Variants of a minibinder against the Thermotoga ATP phosphoribosyltransferase regulatory subunit

The target was the ATP phosphoribosyltransferase regulatory subunit from Thermotoga.

Target sequence: MDFLDFEKVFSFYSKATKKGFSPFFVPALEKAEEPAGNFFLDRKGNLFSIREDFTKTVLNHRKRYSPDSQIKVWYADFVYRYSGSDLVAEYQLGLEKVPRNSLDDSLEVLEIIVESASEFFEGPVIVEIGHTGVYEDLLKEIPKDLHEKVLNLIDTKNLAEIEFLSHMKKIDLSRVEKIIEDSIYRRSPEHLKTMDLPLSVREDLLSASSFLQEKFPTVSVEIDLTLARTIEEYCGLIFTIYDTSSSRLVAAGGEYTVNGEKGVGGSIFLEGKTC

Starting binder sequence: MTLEEAKEKIIEVLQLPPTEENQKKFLEYSSELIEVLNATPGDEPHGAVMLRLKRRSKKLFEKAYNAGDPEGLEDVKVLQKNFVAILFKRIKKS

Backbone model:
Amino acid sequence: MDFLDFEKVFSFYSKATKKGFSPFFVPALEKAEEPAGNFFLDRKGNLFSIREDFTKTVLNHRKRYSPDSQIKVWYADFVYRYSGSDLVAEYQLGLEKVPRNSLDDSLEVLEIIVESASEFFEGPVIVEIGHTGVYEDLLKEIPKDLHEKVLNLIDTKNLAEIEFLSHMKKIDLSRVEKIIEDSIYRRSPEHLKTMDLPLSVREDLLSASSFLQEKFPTVSVEIDLTLARTIEEYCGLIFTIYDTSSSRLVAAGGEYTVNGEKGVGGSIFLEGKTC
Amino acid sequence: MTLEEAKEKIIEVLQLPPTEENQKKFLEYSSELIEVLNATPGDEPHGAVMLRLKRRSKKLFEKAYNAGDPEGLEDVKVLQKNFVAILFKRIKKS
Repeated sequence: MDFLDFEKVFSFYSKATKKGFSPFFVPALEKAEEPAGNFFLDRKGNLFSIREDFTKTVLNHRKRYSPDSQIKVWYADFVYRYSGSDLVAEYQLGLEKVPRNSLDDSLEVLEIIVESASEFFEGPVIVEIGHTGVYEDLLKEIPKDLHEKVLNLIDTKNLAEIEFLSHMKKIDLSRVEKIIEDSIYRRSPEHLKTMDLPLSVREDLLSASSFLQEKFPTVSVEIDLTLARTIEEYCGLIFTIYDTSSSRLVAAGGEYTVNGEKGVGGSIFLEGKTC
Repeated sequence: MTLEEAKEKIIEVLQLPPTEENQKKFLEYSSELIEVLNATPGDEPHGAVMLRLKRRSKKLFEKAYNAGDPEGLEDVKVLQKNFVAILFKRIKKS
């Protein structure tokens, strides 16, 4: 473990504590009732799962011990995922806030994550923001049996196949084409006022981008409406942070709804190690 | 290296299958194109756009490769081709 990682943990802890986030410490291995994800058996045959992400871990803990109150936690620990056949431990610094009551909760999380990433990485950093509400609006005019196909074509920026599909099915996909083109060449927040967006989506994106630009003038803020496909539980504002010096994704997060509960979280990804 | 030479190298590597070796060439040729684009005066940030493709395709290729997902590898190649086509069309108009 690099000595620098302890300095990052202490800095992150300081920022999170000043905002009232409490430390969240739980074992990486927990008893499980059914095999899901990465699992192990002990000598008695009991099933255990290993932590693959902190959001699920925090939500399960809240459900068990504090179901009726808002929780506001920070964490600094490993998550475990396979990379090929190797189990890789990735050290994450992160925040979770459940329930999420307003955009201000999301901006609080976003502020701490962006400030920390700007400090921890050589930079400059780029913050990309998106919103899942674009897809709810976009897909309502598209036959349901085509939703998965259209979303996959957005993921690969496949304008030619979108045009072909539009012609063959006699469906207007010009809004899909525009979202793809804008994700490439119209990424400045200044374009938000002229984009074809639902009002609530535009207001969230404008608020988040203005907040970041005022607080972090050295950070580049970009809009990417195609970003919404990165995590299946996202429902609302989402963000990713890139370090331009290393060409790495260094942080991600967003708003989510799980089992009817709204939350927001974000994590900084430190370099992983093979276990 | 001229802009046209850098573009031709990208076109050439995109005709190859999505192997680890060819992905390495794509990333190398992307870096060369980015350098040329950044040195070329213009109103649009073509170098930054190409850099974004380089970063995204690297991450997606590694994910598909590590998962043993040949369809995922082909999807990365499709993304690279489509993105480059949009970029090159835009450069012509600049």

All structures and effects on binding were computed by a predictive model, and none was measured.

Round 1 changed the starting binder's leucine 79 to alanine, isoleucine 86 to tryptophan and arginine 90 to proline, and predicted binding was reduced. In helix 4, Leu79 had rested against target Thr156 and Lys157, Ile86 against Leu159 and Ile184, and Arg90 against Tyr185. The variant could not be placed reliably. Lost packing, crowding by tryptophan or a helix disturbed by proline could each have contributed. The starting design remained the template, the best design so far and the basis for the next round.

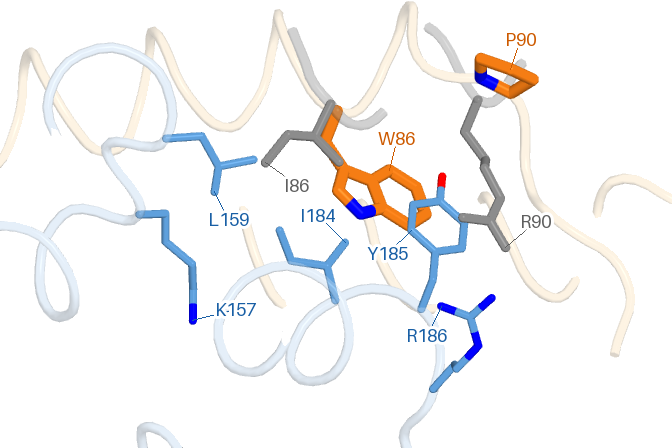
Isoleucine 86 to tryptophan and arginine 90 to proline, overlaid on the earlier pose near target Leu159, Ile184 and Tyr185, with old side chains gray, new ones orange and target residues blue. Throughout, dashed lines are the polar contacts of just the one model drawn; only those that persist from model to model count as bonds in the text.

Round 2, aspartate 75 to arginine, was predicted to weaken binding. Asp75, in helix 4, had only grazed target Thr156, and the variant's position on the target was uncertain. So marginal a contact did not explain the loss, and the template was kept.

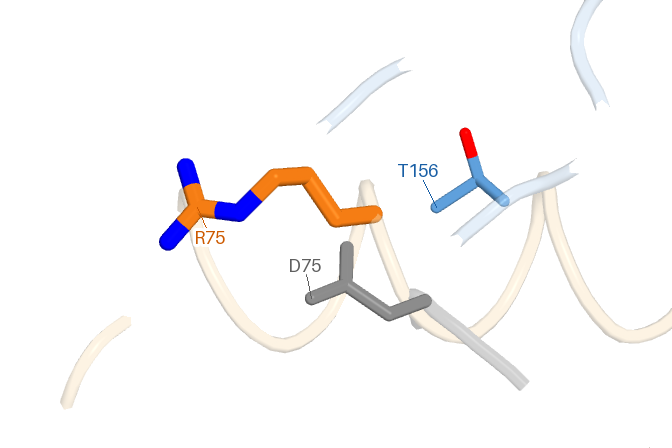
Aspartate 75 to arginine, beside target Thr156.

Round 3 changed arginine 52 to lysine, leaving the design far less likely to bind, by the model. From helix 3, Arg52 had hydrogen-bonded to the backbone of target Ile184 and lain against the similarly charged Arg187. The variant had no dependable placement and was dropped. Lysine may have kept the repulsion while losing the interactions that offset it.

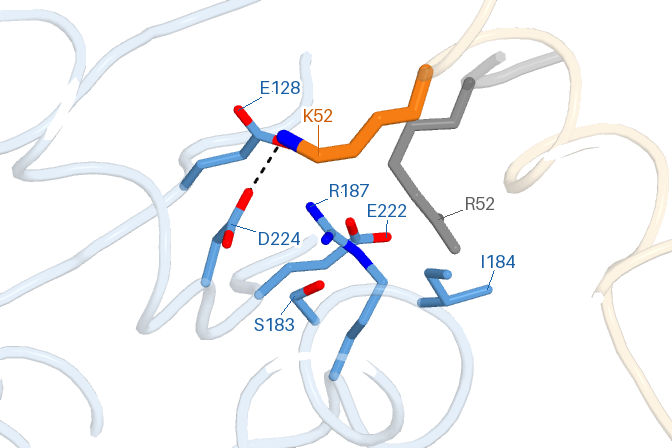
Arginine 52 to lysine, among target Ile184, Arg187 and Glu222.

Round 4 combined glutamate 44 to proline, asparagine 66 to histidine and phenylalanine 83 to glutamate, and the modelled interface deteriorated sharply. Glu44 had contacted target Tyr185, Asn66 had hydrogen-bonded to Ser83 and Gly84, and Phe83 had covered Lys157 and Ile184. A carboxylate beside nonpolar Ile184 may have been costly, but no clear binding arrangement emerged and the effects could not be separated. None of the mutations was retained.

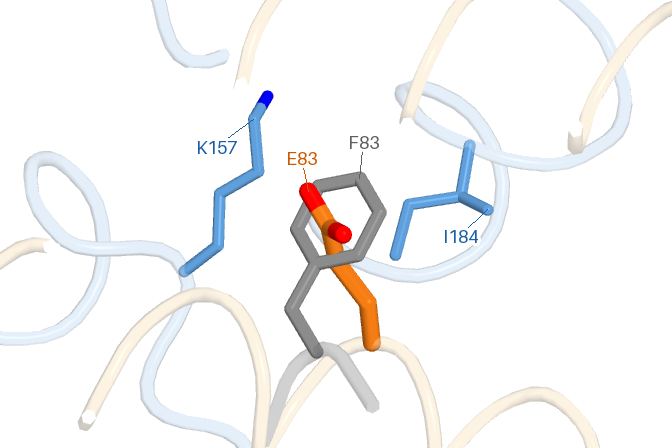
Phenylalanine 83 to glutamate, near target Lys157 and Ile184.

Round 5 changed valine 49 to alanine, phenylalanine 83 to threonine and leucine 87 to isoleucine, which together were predicted to strengthen binding greatly. Val49 had touched target Ile184 and Tyr185, whereas Ala49 touched only Tyr185. Thr83 kept the contact with target Ile184 but left Lys157, and Ile87 settled against Tyr185, which leucine had scarcely reached. Smaller side chains may have let helices 3 and 4 fit this patch better, although no single mutation could be credited. The variant became the template.

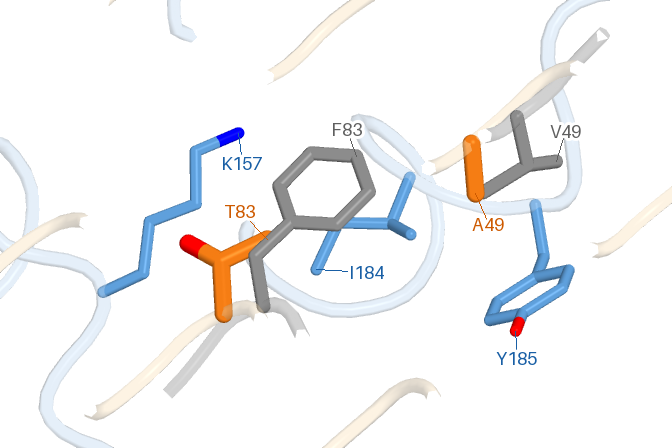
Valine 49 to alanine and phenylalanine 83 to threonine, with target Lys157, Ile184 and Tyr185.

In round 6, asparagine 66 to leucine left predicted binding essentially unchanged. The hydrogen bond and packing with target Ser83 gave way to glancing contact with Ser83 and Gly84, suggesting that the asparagine side chain contributed little. The template kept Asn66.

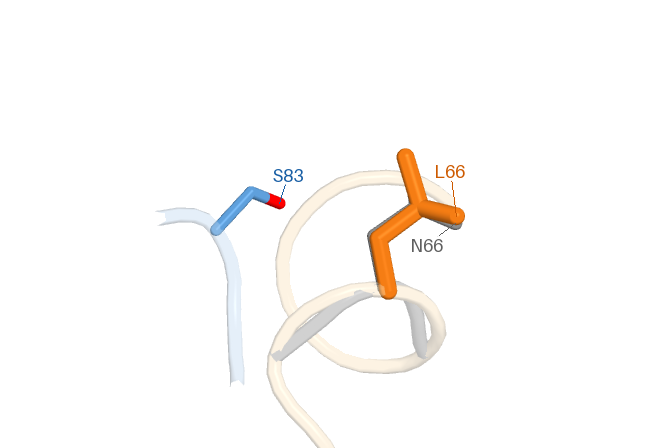
Asparagine 66 to leucine beside target Ser83, with the earlier binder overlaid on the new pose.

Round 7, asparagine 82 to threonine, was predicted to destabilize the complex. Asn82 had hydrogen-bonded to the backbone of target Thr156 and lain along Lys157 and Asn158, but threonine retained only the Lys157 contact. Other contacts were both gained and lost. The shorter, branched side chain probably could not reach the target backbone, and it was not adopted.

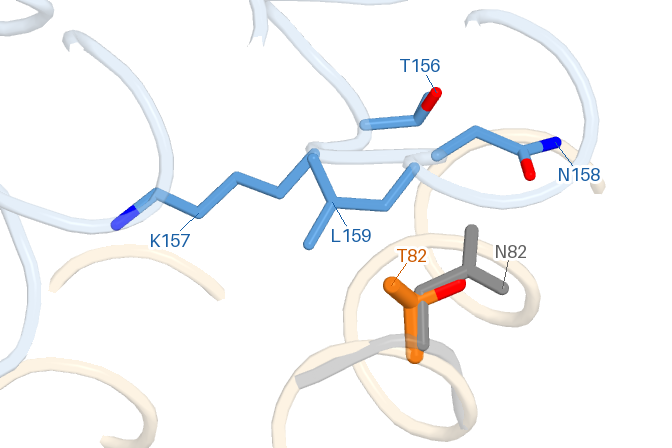
Asparagine 82 to threonine, alongside target Thr156, Lys157 and Asn158.

Round 8 applied aspartate 75 to arginine to the current template, and predicted binding was improved. Both side chains merely brushed target Thr156, so the contacts offered no explanation. The contrast with round 2 suggested that the effect depended on the mutations from round 5. Arg75 was carried forward.

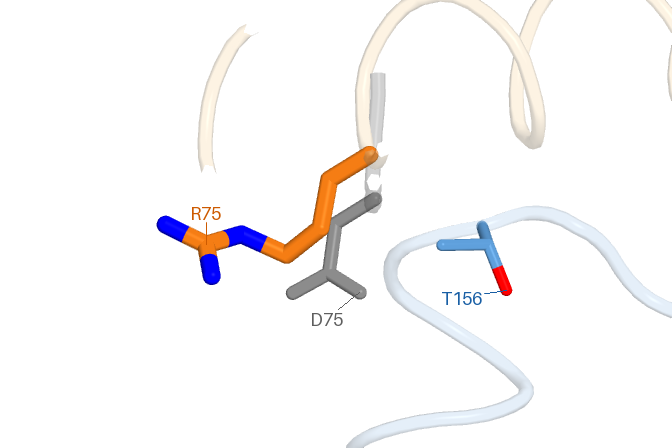
Aspartate 75 to arginine, with target Thr156.

With valine 78 to alanine in round 9, the modelled interface improved. Either residue sat against target Thr156, so no new contact accounted for the gain. Alanine favors helices more than valine does and may have steadied helix 4. It joined the template.

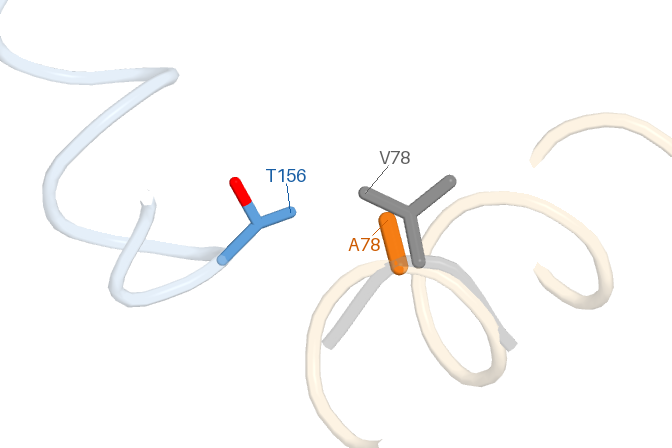
Valine 78 to alanine, next to target Thr156.

Round 10 changed arginine 52 to alanine and made the design more likely to bind, by the model. Ala52 still touched target Arg187 but gave up the hydrogen bond to Ile184 and a salt bridge that Arg52 had by then formed with Glu222. Binder Arg55 took over the pairing with Glu222, while binder Pro45 and Ala49 gained contacts with Tyr185 and Ile184, respectively. Unlike lysine in round 3, alanine removed the positive charge beside Arg187, which may explain the opposite outcomes. The mutation was kept.

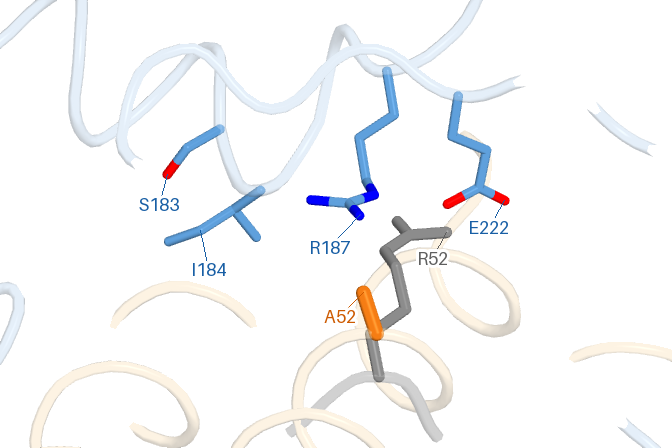
Arginine 52 to alanine, among target Ile184, Arg187 and Glu222.

Round 11, alanine 78 to asparagine, made no appreciable difference to predicted binding. Contact with target Thr156 persisted, and binder Arg56 gained a hydrogen bond to the backbone of Thr226. Since asparagine is a poor helix former, removing valine's branch near the backbone may have mattered more in round 9 than adding alanine. Ala78 stayed.

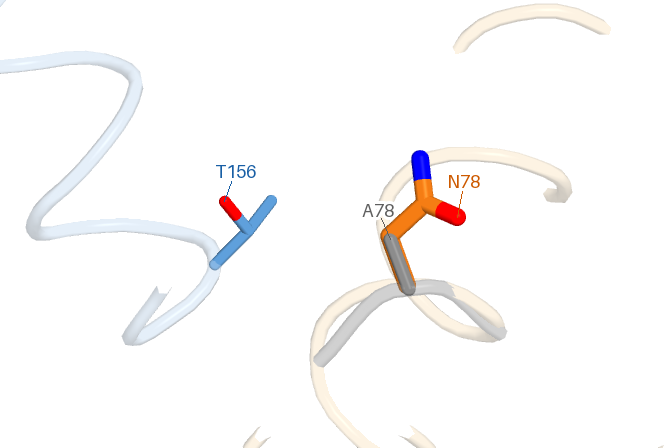
Alanine 78 to asparagine, next to target Thr156.

Round 12 introduced proline 45 to tyrosine, alanine 49 to tryptophan and leucine 79 to glutamate, and predicted binding was greatly reduced. Pro45 had lain against target Tyr185, Ala49 against Ile184 and Tyr185, and Leu79 against Thr156 and Lys157. The model could not position the variant with confidence. Bulky rings in a close-fitting patch and a charge in place of leucine were both plausible causes. The template stood.

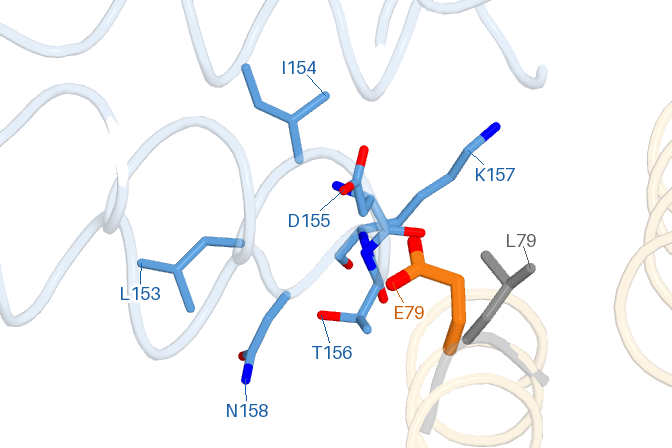
Leucine 79 to glutamate, overlaid on the earlier pose near target Asp155, Thr156 and Lys157.

Round 13 repeated asparagine 66 to leucine, and the modelled interface neither improved nor deteriorated. Packing against target Ser83 was lost, but the hydrogen bond to Gly84 survived, as it joined backbone to backbone. Asn66 was again retained.

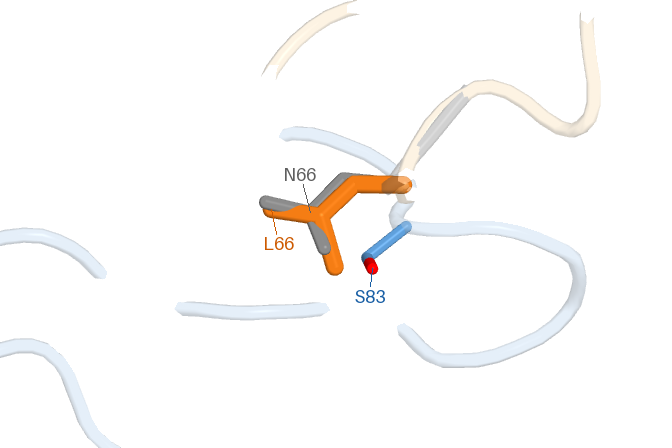
Asparagine 66 to leucine, beside target Ser83.

In round 14, histidine 46 to leucine was predicted to weaken binding. Leucine still touched target Tyr185 but could not supply histidine's hydrogen bond. Binder Pro45, Ala49 and Ile87 all lost contact with that tyrosine, although Ile86 gained packing and a backbone hydrogen bond with it. His46 may therefore have held the ring in position for its neighbors, and it remained in the template.

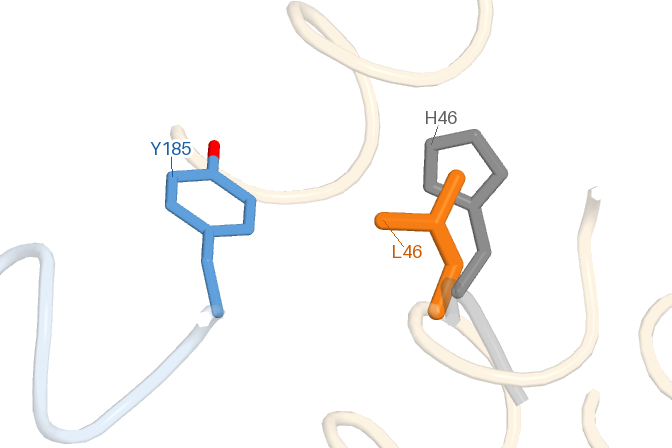
Histidine 46 to leucine, beside target Tyr185.

Round 15 changed glycine 47 to alanine, asparagine 66 to glycine and lysine 77 to leucine, leaving the design about as likely to bind, by the model. Positions 47 and 77 had no consistent contact with the target before or after, and Gly66 only skimmed target Tyr82, Ser83 and Gly84. Binder Pro45 and Ala49 lost contact with Tyr185 and Ile184, respectively, at no evident net cost. The template was unchanged.

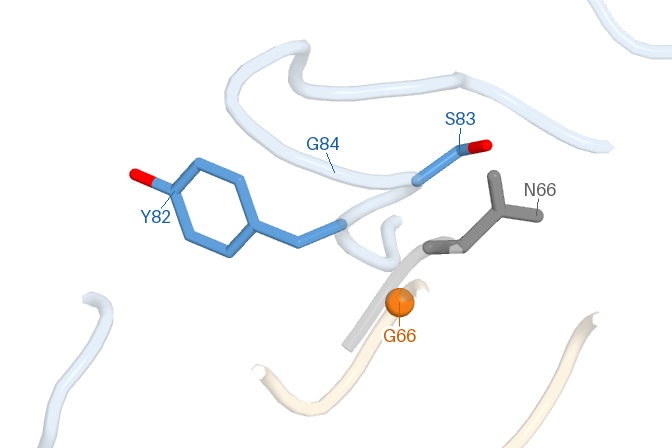
Asparagine 66 to glycine, near target Tyr82, Ser83 and Gly84.

Round 16 combined arginine 55 to alanine, asparagine 66 to isoleucine and asparagine 82 to glutamate, and was predicted to destabilize the complex severely. Ala55 still touched target Tyr242 but lost arginine's contact with Ile126 and its salt bridges to Glu128 and Glu222, although binder Arg56 picked up Glu128. Glu82 kept target Asn158 but lost Lys157 and the hydrogen bond to Thr156. Ile66 preserved the earlier contacts, so positions 55 and 82 were the likelier causes, in unknown proportion. The variant was discarded.

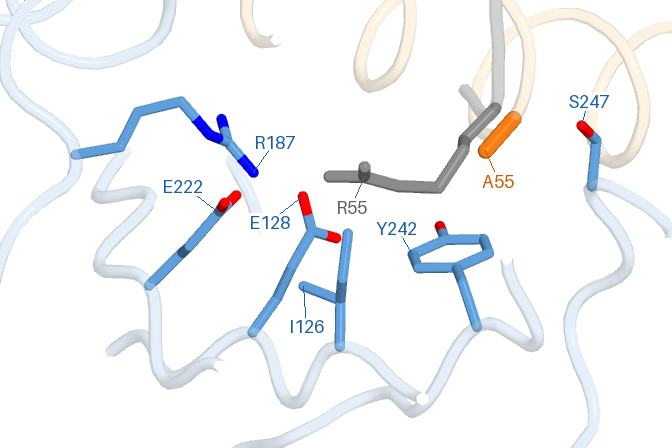
Arginine 55 to alanine, among target Ile126, Glu128, Glu222 and Tyr242.

The best design was the template from round 10, whose predicted binding was far better than that of the starting binder. It carried Ala49, Ala52, Arg75, Ala78, Thr83 and Ile87.

Final binder sequence: MTLEEAKEKIIEVLQLPPTEENQKKFLEYSSELIEVLNATPGDEPHGAAMLALKRRSKKLFEKAYNAGDPEGLERVKALQKNTVAIIFKRIKKS

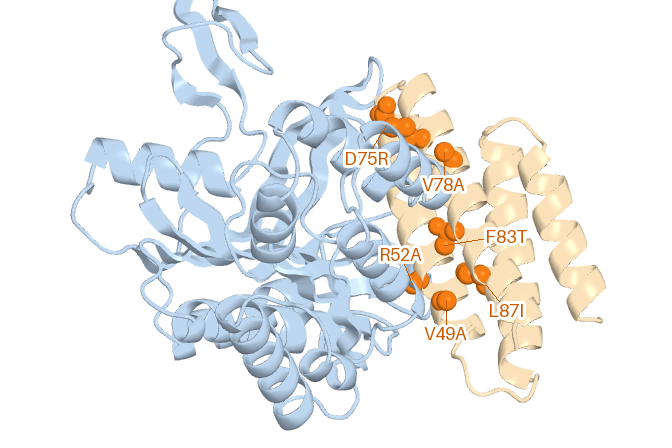
The whole final complex, with the target pale blue, the binder pale orange and side chains that differ from the start as orange spheres.

Overall, the predictions favored a binder that enclosed target Ile184 and Tyr185 with a hydrogen-bonding histidine at 46, compact residues at 49 and 83, and aliphatic ones at 86 and 87, although all but His46 were varied only in combination. Along target Thr156 to Asn158, they favored leucine at 79, an asparagine at 82 that reached the backbone, and alanine or asparagine over valine at 78. Positive charge appeared useful at binder position 55, facing target Glu128 and Glu222, whereas position 52, beside Arg187, did best small and neutral. Position 66 was tolerant, and arginine at 75 helped only in the later template. The predictions argued against lysine at 52, leucine at 46 and threonine at 82 and, less certainly, against bulky rings at 45, 49 or 86, proline within helix 4, and glutamate at 79, 82 or 83.